The target is the monooxygenase YcnE from Pseudomonadota.

Target sequence: MATHMKTTALLKARPGKEGELIALLRSLASNSRSEPGNLRWDLWQDQHDETTFIIDELYSDIDSVQAHRATPHFRNYTSRINELATRTAVTSRPLDVVS

Starting nanobody sequence: EVQLVESGGGVVQPGGSLRLSCAASGFTGSAGVMYWYRQAAGIERELIASITSGGRTNYVDSVKGRFTISRDNSENTMYLQMNSLRAEDTGLYYCAKLPETVYLDDDDDLIELAVWGQGTLVTVSS

The two are predicted to dock like this:
């Protein structure tokens, strides 16, 4: 049985880049959600700091994560993201997950 | 020695079909994603389709509905069925696979890390 994989990313927009960042993230969201192995791709904004965002991603298995990372939309995102935000991302396997 | 060998390319008229094959050898198993890329003259290689070992597929928009990727894990072979071919599909078609111990990180480039075949040429012309 394949193990679901989760990616969590924390992003903080650089000064003046919030609009460009949101546009990039919405494009990534739309394309990522179209991938057959993507189970969830949700964009969240900090309720107090409008420059801070969380991406909540879930994939069917590790291979689906690998396929995602090779897509043109992911490559475009990684080529542009550092100009727009600081970013920390972790891809995790289940340790103690209900679902 | 790990190897990928593409075959099935050729010359076809617009609207025609071709089926490409990619035979993999030297890998210890059938795990991992396999990819098809193409390279037109003067352009960098571009991903067109991928398939996981479990059979999940991904396509770029320009080929959706016309191309179908599949794989036969028992023969370590991947296929690309190309229908409704257009002139812009002309190019060198490559298959790619990462070595089993290599995973793409966010900052990695598959082109630099993958094992590649030699390519098979597809020419769509009237």
């Amino acid at each position: 049985m394949a193990t679901h994989m989760k990616t969590t990313a924390l992003l903080k927009a650089r000064p003046g880049k919030e609009g460009e960042l949101i546009a990039l993230l919405r494009s990534l969201a739309s394309n990522s959600r179209s991938e057959p192995g993507n189970l969830r791709w949700d964009l969240w904004q900090d309720q107090h700091d409008e420059t801070t965002f969380i991406i909540d991603e879930l994939y069917s298995d590790i291979d689906s994560v690998q396929a995602h990372r090779a897509t043109p939309h992911f490559r475009n995102y990684t080529s542009r993201i550092n100009e727009l935000a600081t970013r920390t991302a972790v891809t995790s396997r289940p340790l103690d997950v209900v679902s | 020695e790990v190897q990928l060998v593409e075959s099935g390319g050729g010359v076809v008229q617009p609207g025609g079909s071709l089926r490409l094959s990619c035979a993999a050898s030297g890998f210890t198993g059938s795990a991992g994603v396999m990819y098809w890329y193409r390279q037109a003259a003067g352009i960098e290689r571009e991903l067109i389709a991928s398939i996981t070992s479990g059979g999940r597929t991904n396509y770029v928009d320009s080929v959706k509905g016309r191309f179908t990727i599949s794989r036969d894990n028992s023969e370590n072979t991947m296929y690309l069925q190309m229908n409704s071919l257009r002139a812009e599909d002309t190019g060198l078609y490559y298959c790619a696979k990462l070595p089993e111990t290599v995973y793409l990180d966010d900052d990695d480039d598959l082109i630099e890390l993958a094992v590649w075949g030699q390519g098979t040429l597809v020419t769509v012309s009237s």

All structures and outcomes here come from computational prediction, not from laboratory measurement.

## Step 1: Thr57

Changing the binder's threonine 57 to proline (numbering sequentially along the chain) gives a variant predicted to outperform the starting design. Either residue at this CDR2 position only grazes the target's Pro36, but the binder's Arg56 now rests against the target's Gly37. Proline may help by stiffening the loop. This variant becomes the running best.

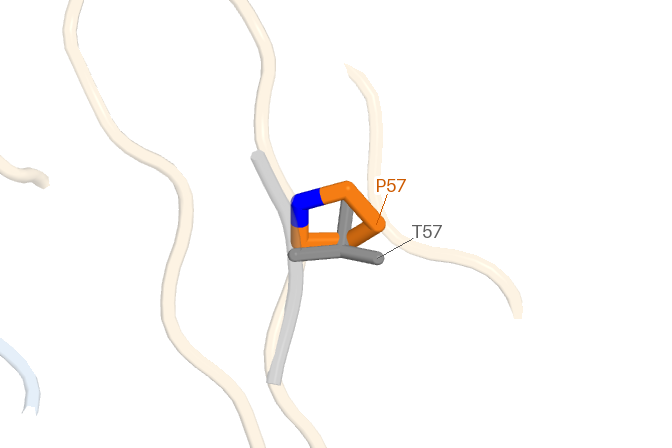
Threonine 57 to proline, with the old side chain gray and the new one orange; target residues, blue in close-ups, are too distant to appear here. These views use one predicted model apiece and draw its polar contacts as dashes; the text follows the consensus of the predictions, so the two can differ.

## Step 2: Leu98

Following the change of leucine 98 to threonine in CDR3, the complex shows impaired predicted binding. Leucine hardly reaches the target's Gln66, whereas threonine, in a different pose, sits against the target's Ala70 and hydrogen-bonds to its backbone. A new bond need not pay off when the pose shifts with it. Leu98 stays.

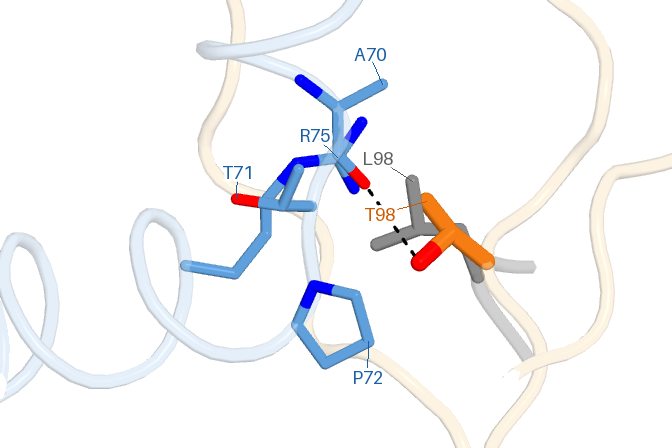
Leucine 98 to threonine, with the old binder overlaid on the new pose near target Ala70, Thr71, Pro72 and Arg75.

## Step 3: Val33

I'd call valine 33 to proline a heavy loser for predicted binding. Valine, in CDR1, leans on the target's Asp63, while the proline variant cannot be placed reliably on the target. Proline restricts the backbone and removes its amide hydrogen, which may distort this loop.

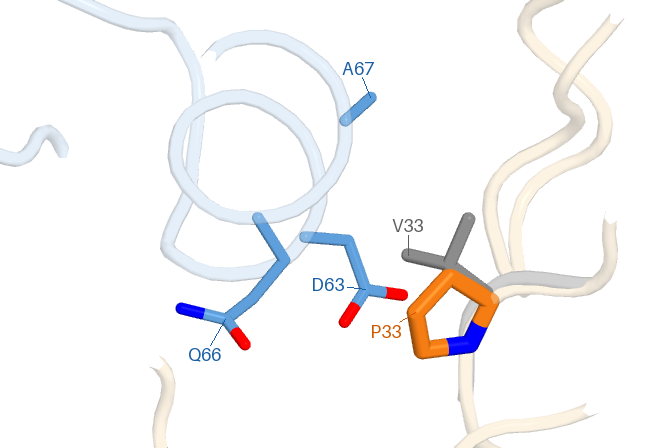
Valine 33 to proline, overlaid on the earlier pose beside target Asp63, Gln66 and Ala67.

## Step 4: Leu98

Leucine 98 to aspartate is predicted to fall far short of the running best. Leucine only brushes the target's Gln66, yet with aspartate no convincing complex emerges. Since threonine also loses, hydrophobic bulk here may support the shape of CDR3.

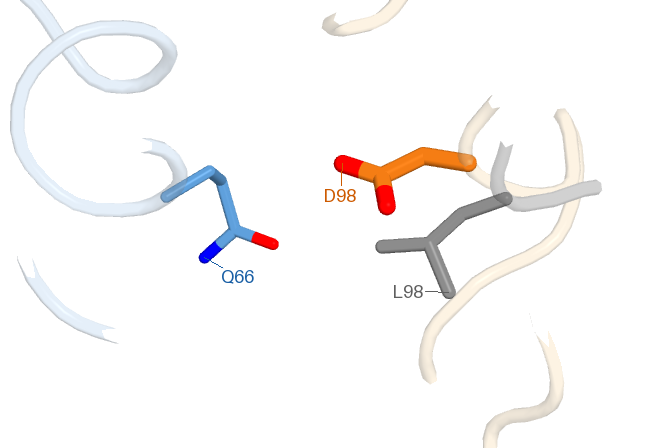
Leucine 98 to aspartate, overlaid on the earlier pose beside target Gln66.

## Step 5: Arg56

After arginine 56 to leucine in CDR2, modelled binding improves. Arginine lies against the target's Pro36 and Gly37 and forms a salt bridge with its Asp61. Leucine keeps only the Pro36 contact, while the binder's Leu104 gains contact with the target's Ala70. A nonpolar partner for the proline ring may be worth more than the salt bridge. Leu56 joins Pro57 in the running best.

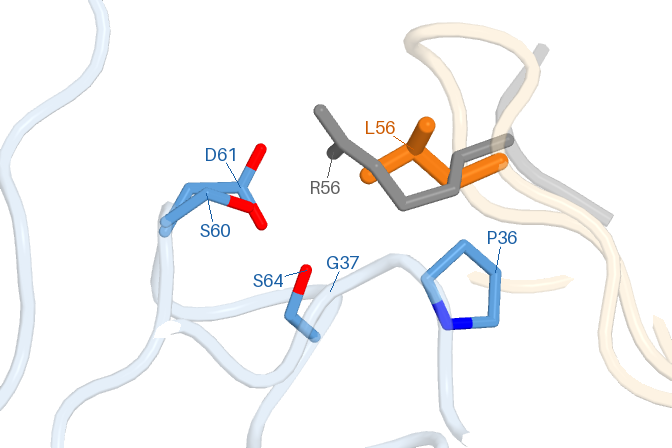
Arginine 56 to leucine, near target Pro36, Gly37 and Asp61.

## Step 6: Thr52

Threonine 52 to arginine is a predicted loser by a wide margin. Threonine, in CDR2, nestles against the target's Asp63, but the arginine variant has no dependable binding position. An opposite charge looks attractive beside aspartate, yet the long side chain probably lacks room.

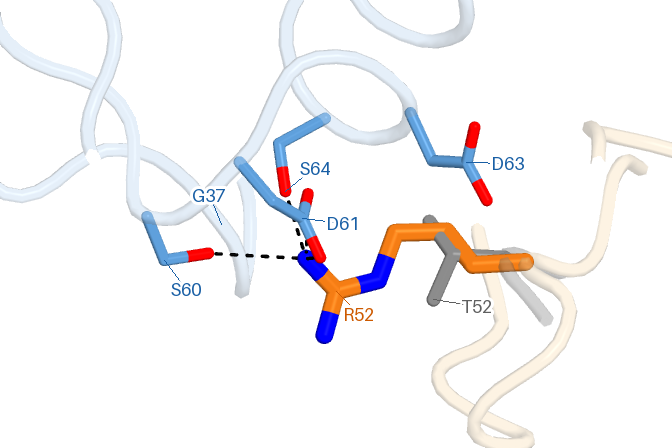
Threonine 52 to arginine, near target Asp61, Asp63 and Ser64.

## Step 7: Leu104

Leucine 104 to glutamine is computed to underperform the running best severely. This CDR3 leucine presses against the target's Arg69 and Ala70 and makes backbone hydrogen bonds to its Gln66 and Arg69. Glutamine retains only the Arg69 interactions, suggesting that a polar amide fits this stretch of helix less well. Leu104 stays.

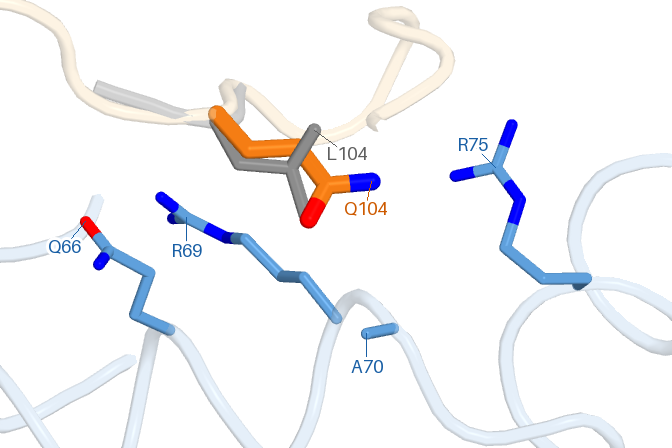
Leucine 104 to glutamine, with target Gln66, Arg69, Ala70 and Arg75.

## Step 8: Asn58

Following asparagine 58 to serine in CDR2, the complex is expected to bind more weakly. Asparagine contacts the target's Glu35, and the shorter serine meets neighbouring Pro36 instead. Both are polar, so reach along this target loop may be what matters. Asn58 is kept.

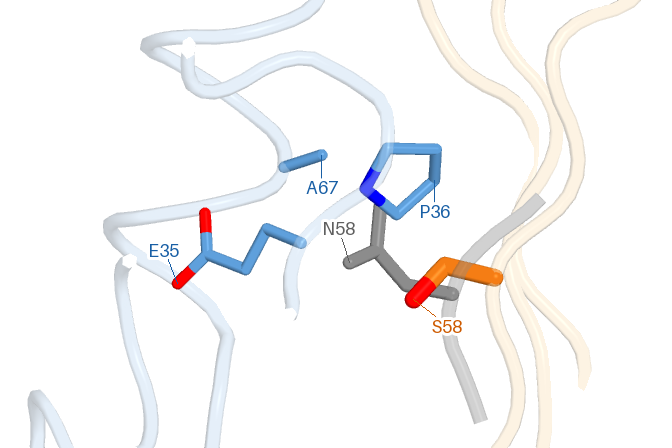
Asparagine 58 to serine, with target Glu35, Pro36 and Ala67.

## Step 9: Leu56

I'd rate leucine 56 to asparagine a loser for modelled binding. Both side chains touch the target's Pro36, so the contacts alone do not explain the difference. Leucine now outranks both a charged and a neutral polar residue, which suggests a preference for a hydrophobic one.

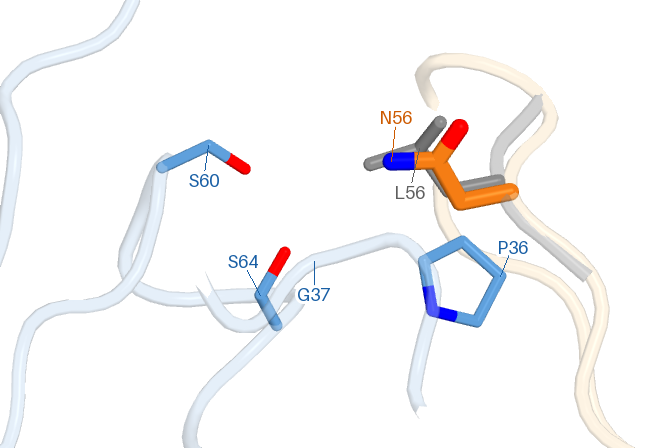
Leucine 56 to asparagine, near target Pro36, Gly37, Ser60 and Ser64.

## Step 10: Val33

Valine 33 to proline, now with Leu56 present, is predicted to trail the running best by far. Proline keeps valine's contact with the target's Asp63 and adds its Gln66, whose backbone also gains a hydrogen bond from the binder's Tyr35. These gains do not explain the loss, and backbone strain remains a plausible cause.

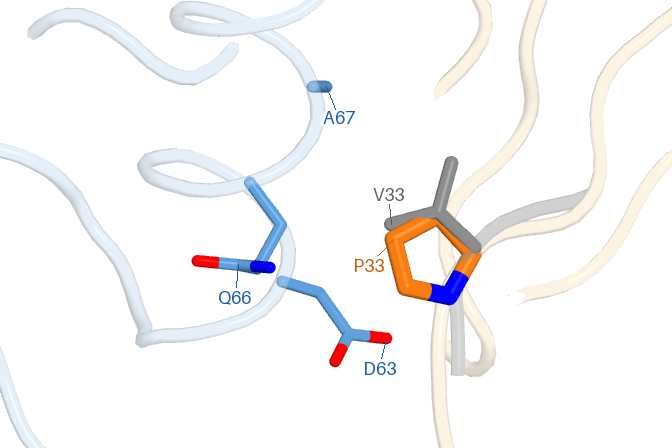
Valine 33 to proline, beside target Asp63, Gln66 and Ala67.

## Step 11: Gly32

With the change of glycine 32 to glutamine in CDR1, predicted binding is greatly impaired. Glycine just skims the target's Asp63, and the variant finds no trustworthy placement. The loop may need glycine's small size or its unusual backbone angles.

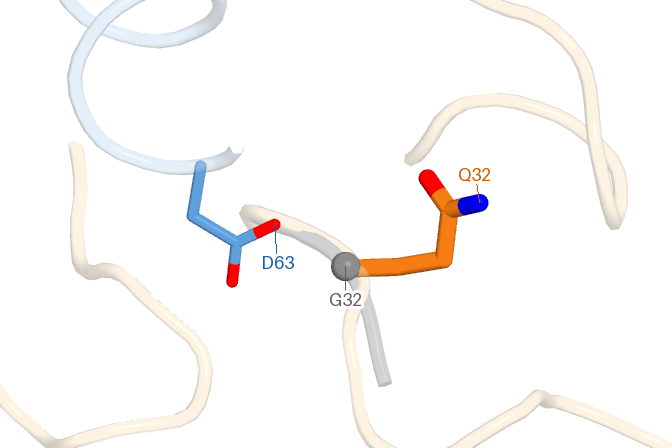
Glycine 32 to glutamine, overlaid on the earlier pose beside target Asp63.

## Step 12: Thr52

I'd call threonine 52 to tyrosine a major loser for computed binding. Where threonine fits against the target's Asp63, tyrosine leaves the arrangement of the complex uncertain. Tyrosine and arginine differ in chemistry but are both large, which points to crowding.

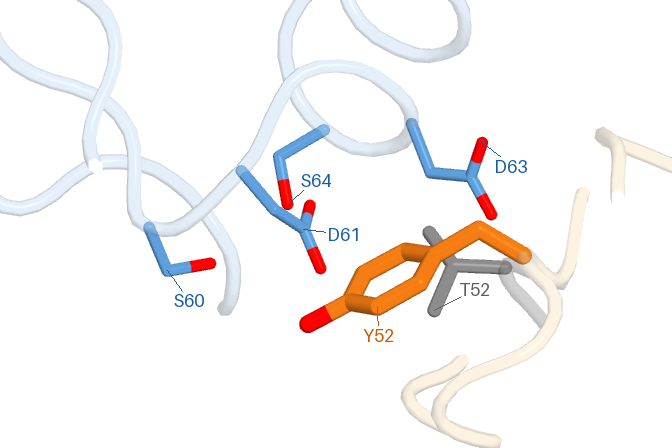
Threonine 52 to tyrosine, overlaid on the earlier pose near target Asp61, Asp63 and Ser64.

## Step 13: Leu104

Leucine 104 to phenylalanine ranks far below the running best in predicted binding. Phenylalanine keeps the interactions with the target's Arg69 and lies against its Gln66, but loses the Ala70 contact and the backbone bond to Gln66. The binder's Tyr35 gains a hydrogen bond to the Gln66 backbone. Taken with glutamine, this suggests that leucine's shape matters as well as its hydrophobicity.

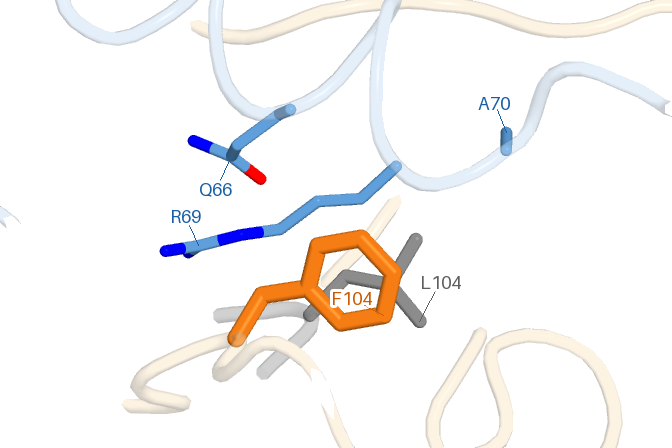
Leucine 104 to phenylalanine, with target Gln66, Arg69 and Ala70.

## Step 14: Tyr35

Following tyrosine 35 to lysine in CDR1, modelled binding drops sharply. Tyrosine covers the target's Ala70, whereas the lysine variant yields no reliable complex. A flexible, charged chain is probably a poor substitute for a ring over alanine's methyl group.

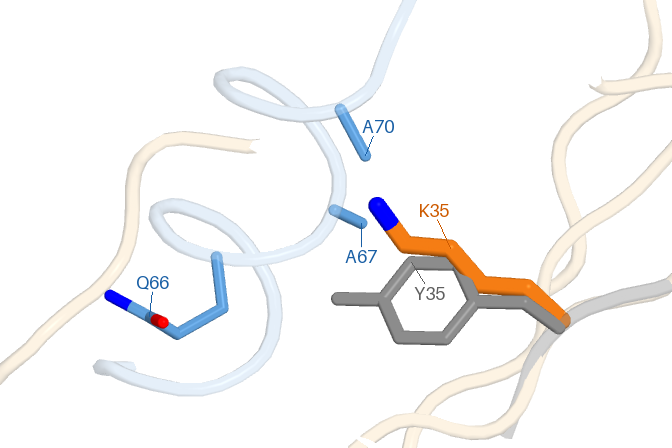
Tyrosine 35 to lysine, overlaid on the earlier pose near target Gln66, Ala67 and Ala70.

## Step 15: Thr101

I'd call threonine 101 to glycine a winner for predicted binding. Neither residue at this CDR3 position touches the target consistently, so contacts offer no explanation. Glycine may let the loop bend more comfortably. Gly101 is carried forward with Leu56 and Pro57.

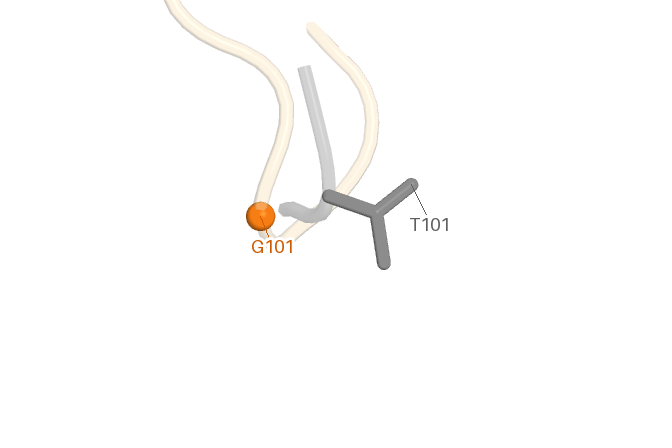
Threonine 101 to glycine, with no target residue near enough to draw.

## Step 16: Leu104

Leucine 104 to glutamine, now alongside Gly101, is predicted to underperform the running best. Glutamine again holds the target's Arg69 but gives up the Ala70 contact and the backbone bond to Gln66. A salt bridge between the binder's Asp109 and the target's Arg75 also disappears. The penalty is milder than in step 7, but leucine still seems the better fit.

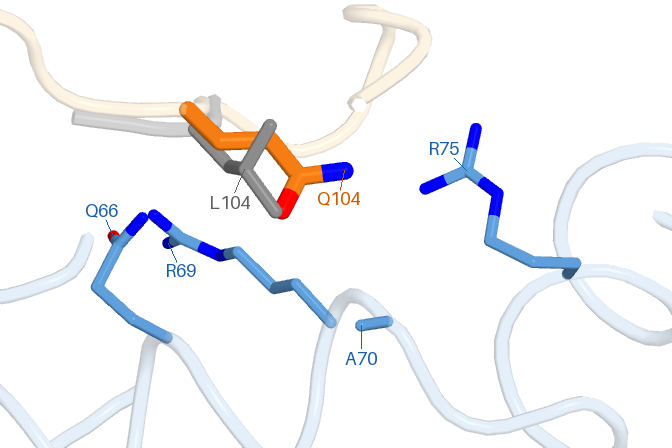
Leucine 104 to glutamine, near target Gln66, Arg69, Ala70 and Arg75.

## Step 17: Val33

After valine 33 to threonine, the complex shows weaker computed binding. Threonine trades valine's packing against the target's Asp63 for a hydrogen bond to that residue's backbone and contact with nearby Ala67. Elsewhere, the binder's Leu104 loses touch with the target's Ala70, and the binder's Asp109 loses its salt bridge to the target's Arg75. These losses may outweigh the local gain, and Val33 stays.

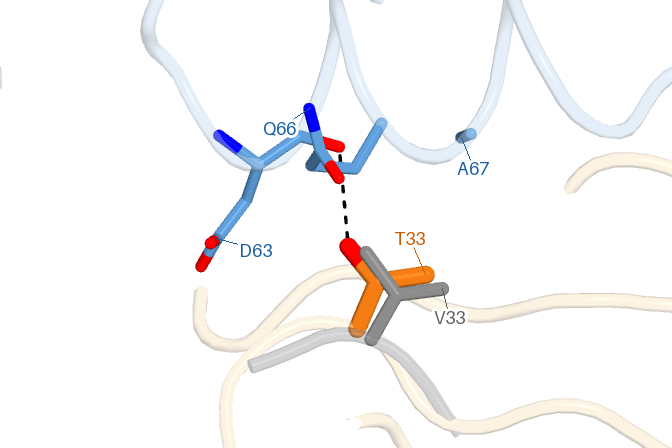
Valine 33 to threonine, with target Asp63, Gln66 and Ala67.

## The resulting design

The best design comes from step 15 and combines arginine 56 to leucine, threonine 57 to proline and threonine 101 to glycine. Its predicted binding is far better than the start's, and its interface is modelled with confidence.

Final sequence: EVQLVESGGGVVQPGGSLRLSCAASGFTGSAGVMYWYRQAAGIERELIASITSGGLPNYVDSVKGRFTISRDNSENTMYLQMNSLRAEDTGLYYCAKLPEGVYLDDDDDLIELAVWGQGTLVTVSS

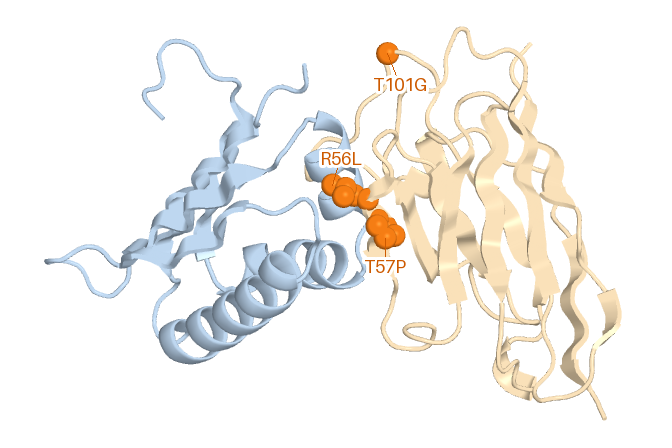
The final complex, with the target pale blue, the binder pale orange and side chains that differ from the start as orange spheres.

## What YcnE wants from a binder

The predictions favor a CDR3 that pairs hydrophobic packing with acidic side chains. The binder's Tyr103 meets the target's Ile62 and Gln66, and Leu104 fits against the target's Arg69 and Ala70. The binder's Asp106 forms salt bridges with the target's Arg69 and Arg87, while Asp108 and Asp109 engage the target's Arg75. From the framework, Leu47 and Val60 rest on the target's Ala70 and Pro72. Of these binder positions only 104 is varied, and leucine beats both glutamine and phenylalanine.

Around the target's Asp63, which hydrogen-bonds with the binder's Ser53, the predictions favor compact binder residues: Gly32, Val33 and Thr52. They also favor aromatic Tyr35 on the target's Ala70, nonpolar Leu56 on its Pro36, and asparagine over serine at binder position 58. The binder's Pro57, Leu98 and Gly101 are preferred despite little direct contact, perhaps because they shape the loops.

In the binder, the predictions argue against bulk at 32 and 52, proline or threonine at 33, lysine at 35, and polar or charged replacements for the leucines at 56, 98 and 104, even when a change adds a hydrogen bond.